A binder for this site on a STAS domain-containing protein from Streptomyces faces a mixed chemical problem. Exposed leucines lie among hydroxyl groups and charged side chains, and any polar group that the binder covers gives up water and needs another partner.

Target sequence: MLHVTDRAGDHVTATLPEDVDLDTTPGLRALGDRMIDEGCRHLTLDASRVAVLDSTGITALIAWYQRLVALDGSLTVTGLSEHLSALLVRLGLHGVITEPDAPVTDPAGGV

Starting minibinder, 70 residues: MKKMTEKQKKEFRKFMIKQYKEYLKVAKKGVYTLTKEFLEYLIDYLIDTYDYDYALKNGEVFFKLLKENQ

Folding the sequences together gives this model.
């Protein structure tokens, strides 16, 4: 279940569930799409609880990214494990990750 | 949790390549288009990660969702 933890104007922060995969993606996708339909432009996803992120789940991230960019917004994913961050980088999605390797806040900038 | 046999790997690759060709027919140029290099990586990843039935379903849903974004 995608759980909204903060909403301020057109910015939404939500938490991804432990499993983001074939079984959960349709529901997650529908919820995220609805938030964008309703005016979300800057979506921050907390992935700190994610244990499984497969290719089907990745398509939801791609779809939200493409849609938000088309609306001049942004997608940000925080809290991914090092293993899952490397998976996203390998798949070309590194631009949405804020904490690729070190957990912090002011790494060497936008690599 | 059963690993794919060599026969299943061959059928899975054929299935994914066919799905990719169908996707290319509807993909809009200049937006996001899946490269063949990414397809090959994804095929190997799914083969390594899932049993045959789950990988097939994953691949099917993956391309369905990508085509719906067009």
């Amino acid at each position: 279940m995608l759980h909204v933890t903060d909403r301020a104007g057109d910015h939404v922060t939500a938490t991804l569930p432990e499993d983001v995969d074939l079984d959960t993606t349709p529901g997650l996708r529908a919820l995220g799409d609805r938030m964008i339909d309703e005016g979300c432009r800057h979506l921050t996803l907390d992935a700190s609880r994610v244990a499984v992120l497969d290719s089907t789940g990745i398509t939801a991230l791609i779809a939200w990214y493409q849609r938000l960019v088309a609306l001049d917004g942004s997608l940000t994913v925080t809290g991914l494990s090092e293993h899952l961050s490397a998976l996203l980088v390998r798949l070309g999605l590194h631009g949405v990750i804020t904490e690729p390797d070190a957990p912090v806040t002011d790494p060497a900038g936008g690599v | 949790m059963k690993k794919m046999t060599e026969k299943q790997k061959k059928e899975f690759r054929k299935f994914m390549i066919k799905q990719y060709k169908e996707y290319l027919k509807v993909a809009k140029k200049g937006v996001y288009t899946l490269t063949k290099e990414f397809l090959e990586y994804l095929i190997d990843y799914l083969i390594d990660t899932y049993d045959y039935d789950y990988a097939l379903k994953n691949g099917e849903v993956f391309f369905k969702l990508l085509k719906e974004n067009q």

Nothing here is measured in a lab: both the structures and the effect of each swap are computed. Every mutant is made from the best design so far and compared with it. Swaps are always in the binder, and target residues are labelled as such.

## Mutant 1: position 54

Problem: Tyr54, in helix 3, rests against target Leu22. Does Tyr54 to Asn cost us anything in binding?

Solution: Yes, much of the predicted binding is lost, and we keep the starting design. The mutant has no reliable placement on the target. Asn is probably too small and polar to cover the leucine as a ring does.

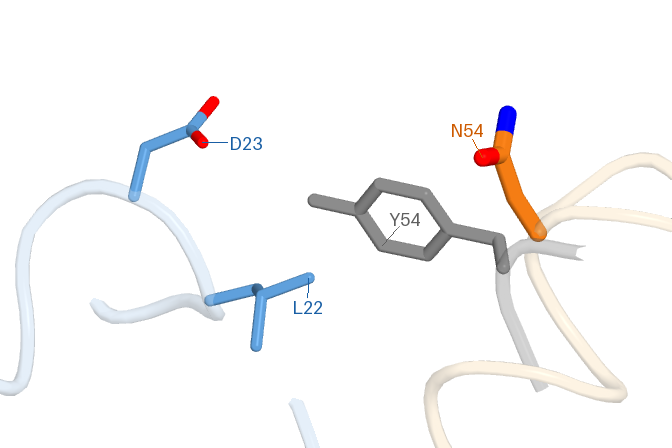
Tyr54 to Asn near target Leu22 and Asp23, with the old side chain gray, the new one orange and target residues blue. Only one of the repeated predictions is pictured each time, with dashes for its possible hydrogen bonds; the text follows the consensus of the predictions, so the two can differ.

## Mutant 2: position 65

Problem: Leu65, in helix 3, touches target Thr59. Is Leu65 to Glu positive, negative or null for affinity?

Solution: Negative, the prediction says, so Leu stays. The binding arrangement becomes uncertain, perhaps because a carboxylate is costly to bury where a nonpolar side chain sat.

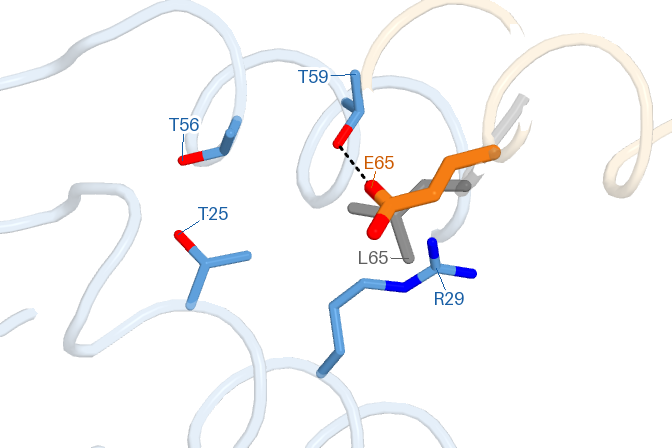
Leu65 to Glu, with target Thr25, Arg29, Thr56 and Thr59.

## Mutant 3: positions 41 and 62

Problem: Tyr41, in helix 2, lies against target Leu87 and Arg90, while Phe62, in helix 3, covers target Ser55 and Thr59. Does Tyr41 to Trp with Phe62 to Gly lose or gain affinity?

Solution: It loses a great deal of predicted affinity and is dropped. No convincing complex emerges. Gly removes a ring and may loosen the helix, and Trp may crowd its neighbors, but their effects cannot be separated.

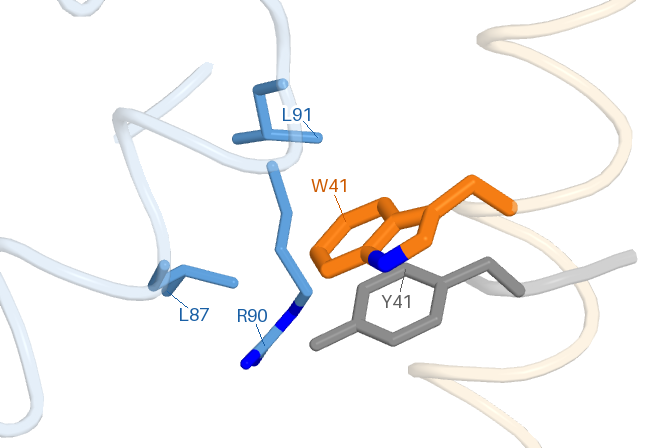
Tyr41 to Trp, with target Leu87, Arg90 and Leu91.

## Mutant 4: positions 54 and 58

Problem: In helix 3, Tyr54 touches target Leu22, and Asn58 hydrogen-bonds to target Asp54 and Ser55. Does Tyr54 to Gln with Asn58 to Leu cost us any binding?

Solution: Yes, the computed cost is large, and the starting design stands. The new contacts are uncertain. Gln lacks the ring and a Leu side chain cannot hydrogen-bond, so either swap could be responsible.

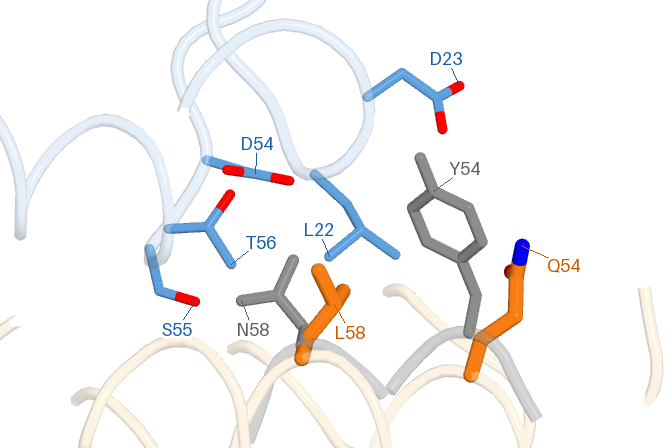
Tyr54 to Gln and Asn58 to Leu, with target Leu22, Asp23, Asp54, Ser55 and Thr56.

## Mutant 5: positions 31 and 58

Problem: Val31, in a loop, only grazes target Gln66, and Asn58 bonds to target Asp54 and Ser55. How would you rate Val31 to Ile with Asn58 to Asp: positive, negative or null?

Solution: Strongly positive for predicted affinity, and both swaps are carried forward. Ile31 reaches target Tyr65, Gln66, Val69 and Ala70. Asp58 nestles against target Leu22, Asp54 and Ser55 and hydrogen-bonds with target Ser55 and Thr56 through side chains and backbone. Binder Tyr32, Phe38 and Leu42 also gain contacts.

Target Ser55 and Thr56 begin a helix, where free backbone NH groups welcome a carboxylate. That may outweigh repulsion from nearby target Asp54, although neither swap can take the credit alone.

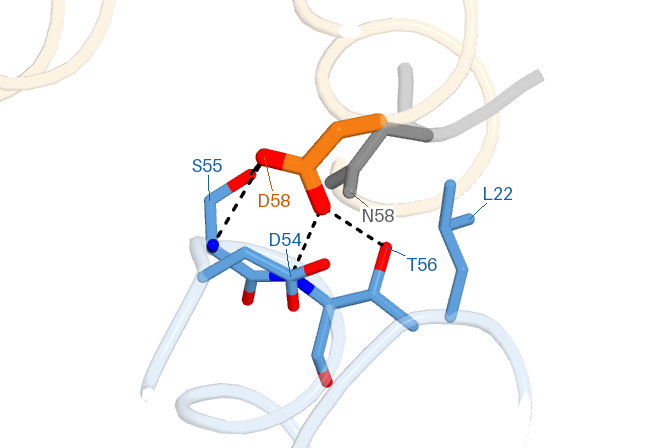
Asn58 to Asp, with target Leu22, Asp54, Ser55 and Thr56.

## Mutant 6: position 32

Problem: Loop residue Tyr32 touches target Ile62, Gln66, Leu91, Gly92 and Leu93, with hydrogen bonds to that glutamine and the Leu91 backbone. Does Tyr32 to Trp lose or gain affinity?

Solution: It gains predicted affinity and becomes the best design so far. Trp keeps both hydrogen bonds and now lies against target Ile62, Tyr65 and Leu93. Its broader ring probably fits this hydrophobic patch better while still offering a donor.

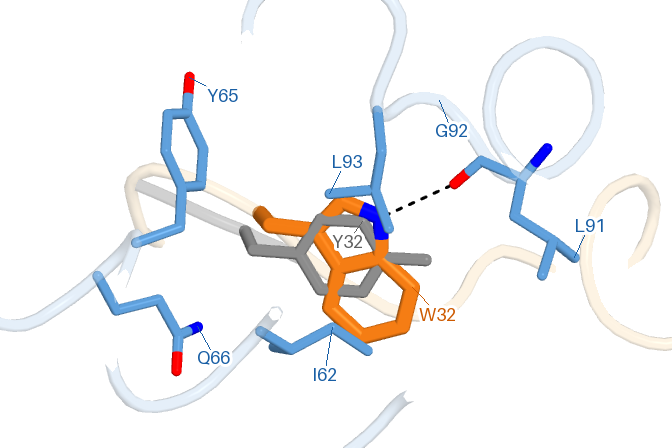
Tyr32 to Trp, with target Ile62, Tyr65, Gln66, Leu91, Gly92 and Leu93.

## Mutant 7: position 58

Problem: Asp58 holds a web of hydrogen bonds with target Ser55 and Thr56, close to the like charge of target Asp54. Does Asp58 to Ser cost us anything?

Solution: Yes, predicted binding falls steeply, so Asp stays. The binder finds no dependable position. Ser removes the repulsion, but a short, neutral hydroxyl probably cannot sustain the web.

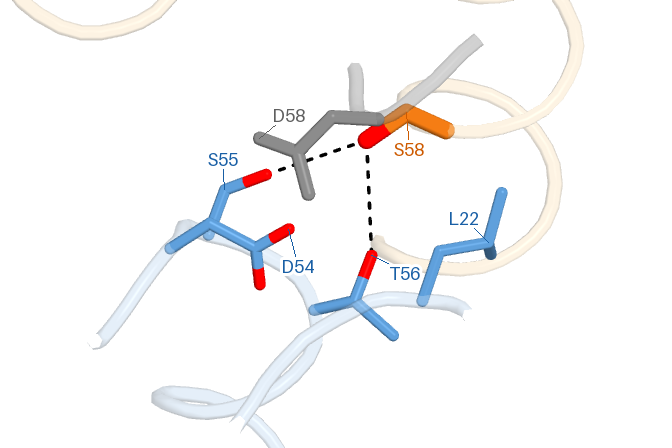
Asp58 to Ser, with target Leu22, Asp54, Ser55 and Thr56.

## Mutant 8: position 31

Problem: Ile31 sits on target Tyr65, Gln66 and Val69. Is Ile31 to Arg positive, negative or null for affinity?

Solution: Strongly negative, as modelled, and we keep Ile. Arg merely brushes target Gln66. Other contacts rearrange, and a new salt bridge from binder Glu37 to target Arg90 does not make up the loss. The patch seems to prefer a compact hydrophobic side chain.

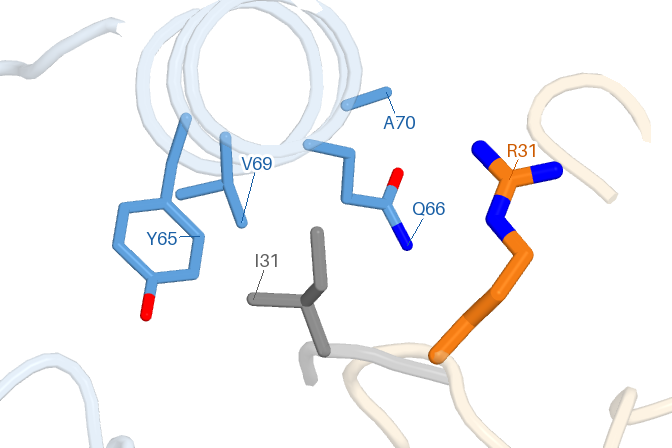
Ile31 to Arg, with target Tyr65, Gln66, Val69 and Ala70.

## Mutant 9: position 57

Problem: Lys57, in helix 3, leans on target Leu22. Can you tell whether Lys57 to Met loses or gains affinity?

Solution: It is predicted to lose heavily, so Lys remains. There is no trustworthy complex to inspect, and the old contact does not explain the result, since Met should also suit a leucine.

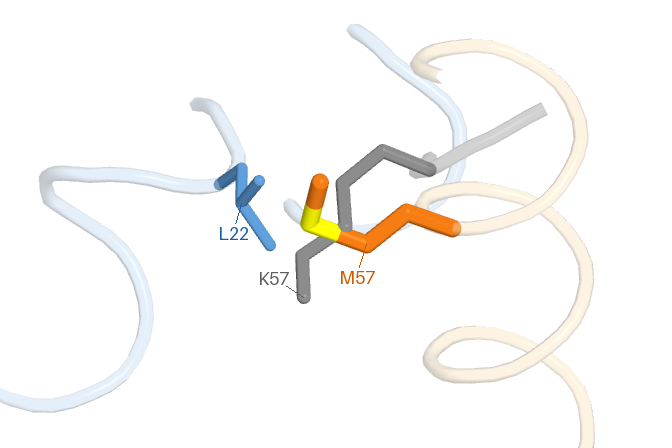
Lys57 to Met, with target Leu22.

## Mutant 10: position 41

Problem: Tyr41 spans target Leu87 and Arg90. Does Tyr41 to Arg cost us any binding?

Solution: Yes, the expected loss is large, and Tyr stays. The new side chain touches target Arg90 and bonds to its backbone but leaves target Leu87. Binder Trp32 also loses its hydrogen bond to target Leu91. The ring likely provides a flat nonpolar surface that a flexible cation cannot replace.

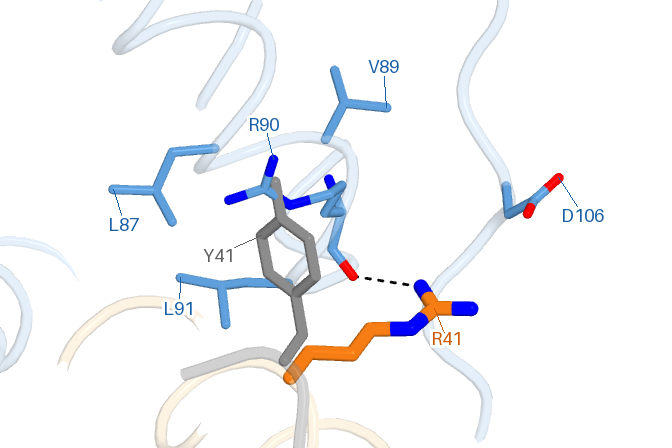
Tyr41 to Arg, with target Leu87, Val89, Arg90, Leu91 and Asp106.

## Mutant 11: positions 62 and 69

Problem: Phe62 covers target Ser55 and Thr59. Asn69, late in helix 3, hydrogen-bonds to target Arg29 and touches target Ala63. Is Phe62 to Leu with Asn69 to Tyr positive, negative or null?

Solution: Very negative for computed affinity, and neither swap is kept. The binder's placement is unresolved. Leu may underfill the ring's space, or Tyr may be too bulky to preserve the polar contact.

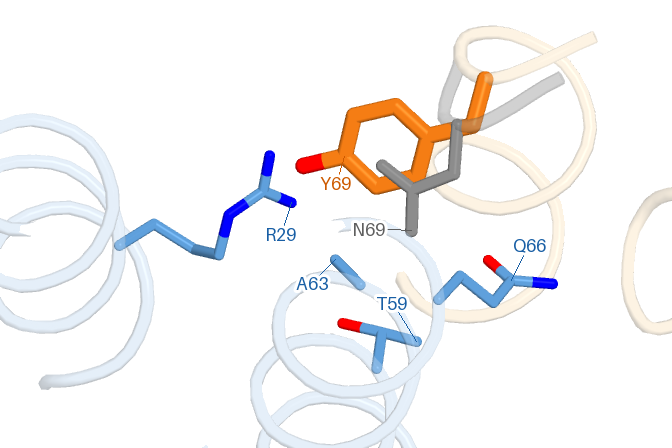
Asn69 to Tyr, laid onto the earlier design's pose, with target Arg29, Thr59, Ala63 and Gln66.

## Mutant 12: position 42

Problem: Leu42, in helix 2, bridges target Ser55 and Leu91. Does Leu42 to Ala lose or gain affinity?

Solution: It loses much of its predicted affinity, so Leu is retained. No clear binding mode remains. Ala probably leaves a cavity between two parts of the site.

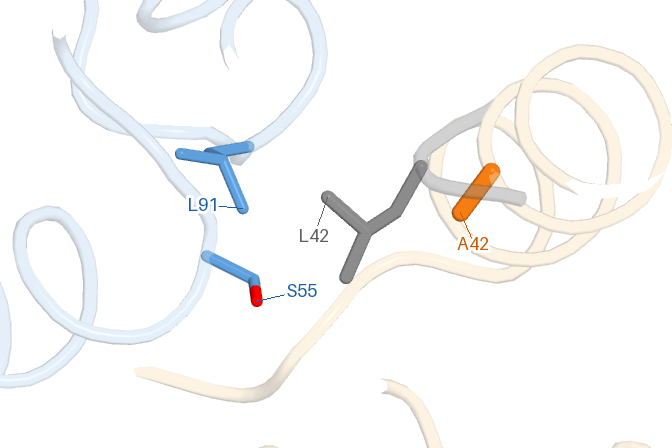
Leu42 to Ala, with target Ser55 and Leu91.

## Mutant 13: position 38

Problem: Phe38, in helix 2, contacts target Leu91 and Gly92. Does Phe38 to Lys cost us anything?

Solution: No, it gains predicted binding and becomes the best design so far. Lys touches only target Leu91, and binder Trp32 loses its backbone hydrogen bond to target Gln66. These contacts do not explain the gain. Possibly the lysine's carbon chain covers enough of the leucine while its charge stays in water.

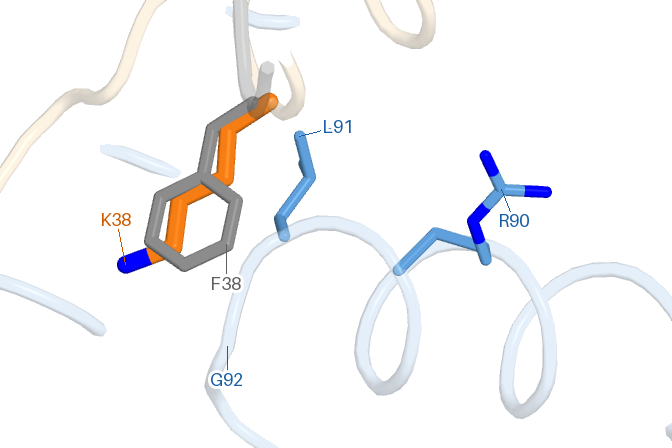
Phe38 to Lys, with target Arg90, Leu91 and Gly92.

## Mutant 14: positions 58 and 69

Problem: Asp58 hydrogen-bonds with target Ser55 and Thr56, and Asn69 with target Arg29. Would you rate Asp58 to Glu with Asn69 to Phe positive, negative or null?

Solution: Sharply negative in the prediction, and both are set aside. Glu bonds with target Ser55 but no longer with Thr56. Phe trades the hydrogen bond for contact with target Ile62 and Ala63, and binder Leu42 loses both its partners. Either swap could be unsettling the fit.

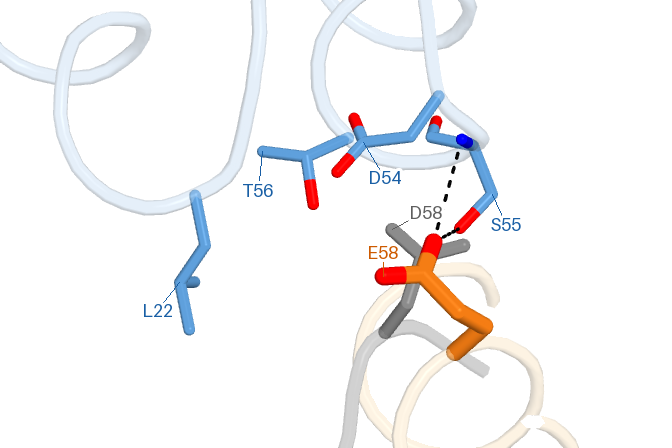
Asp58 to Glu, with target Leu22, Asp54, Ser55 and Thr56.

## Mutant 15: positions 41 and 58

Problem: Tyr41 rests on target Leu87 and Arg90, and Asp58 engages target Ser55 and Thr56. Does Tyr41 to Arg with Asp58 to Pro lose or gain affinity?

Solution: It loses modelled affinity by a wide margin and is discarded. The binder shifts on the target, and neither new residue keeps a consistent contact. Pro lacks both the carboxylate and a backbone NH, which may compound the harm already seen with Arg41 alone.

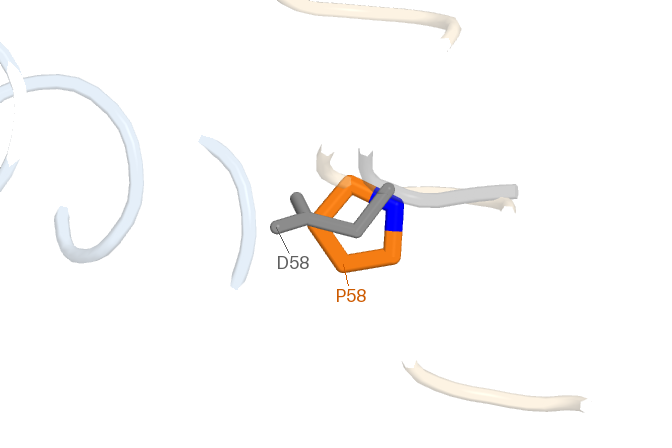
Asp58 to Pro, with the old binder laid onto the new pose and no target residue near enough to draw.

## Mutant 16: position 58

Problem: Asp58 touches target Leu22 and Asp54 while bonding with target Ser55 and Thr56. Does Asp58 to Glu, on its own, cost us any binding?

Solution: Yes, a large amount of predicted binding is lost, so Asp stays. Glu remains near target Asp54 and bonded to target Ser55, but gives up target Thr56 and Leu22. Binder Tyr54 parts from target Asp54, and new contacts from binder Leu66 and Asn69 do not compensate. With the charge unchanged, the extra methylene probably spoils the geometry.

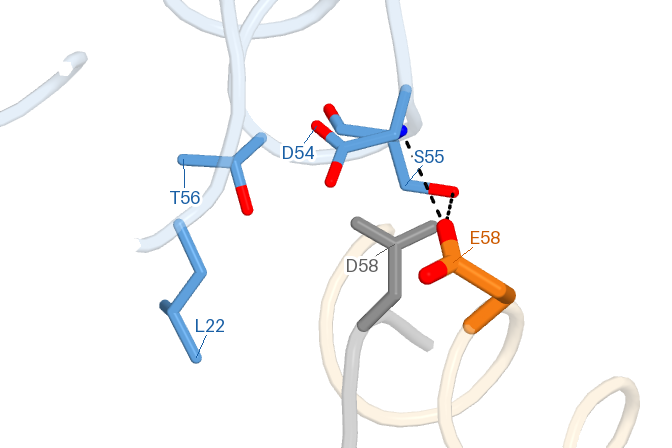
Asp58 to Glu as a single swap, with target Leu22, Asp54, Ser55 and Thr56.

## What this target wants

The best design overall is mutant 13, predicted to bind far better than the start. It carries Val31 to Ile, Tyr32 to Trp, Phe38 to Lys and Asn58 to Asp.

Final sequence: MKKMTEKQKKEFRKFMIKQYKEYLKVAKKGIWTLTKEKLEYLIDYLIDTYDYDYALKDGEVFFKLLKENQ

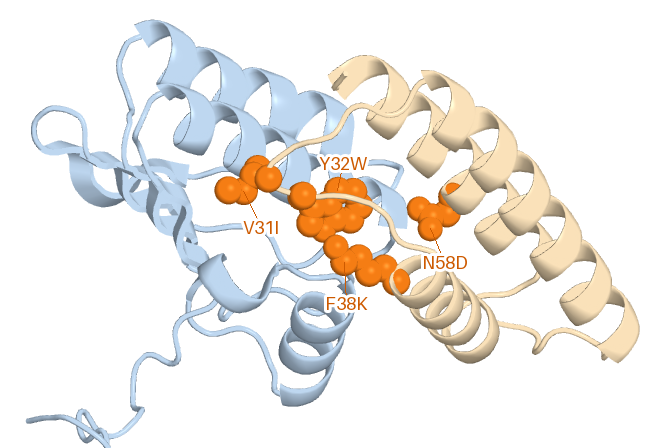
The final complex, with the target pale blue, the binder pale orange and side chains that differ from the start as orange spheres.

The predictions favor a precise polar contact surrounded by nonpolar packing. At binder position 58 they favor Asp, whose short carboxylate meets the start of the target helix at Ser55 and Thr56. In the binder loop they favor hydrophobic Ile31 and a broad Trp32 ring over target Ile62, Tyr65, Val69 and Leu93.

In helix 2, they favor keeping aromatic Tyr41 and aliphatic Leu42 against target Leu87 and Leu91, while position 38 does better with Lys than with Phe. In helix 3, they favor Tyr54 and Lys57 on target Leu22, and Leu65 on target Thr59. Binder Phe62 and Asn69 are reasonable to keep, though they are tested only in paired swaps.

The predictions argue against shrinking binder positions 42 or 54, putting Arg at 31 or 41, Glu at 65 or Met at 57, and replacing Asp58, even with a residue as similar as Glu.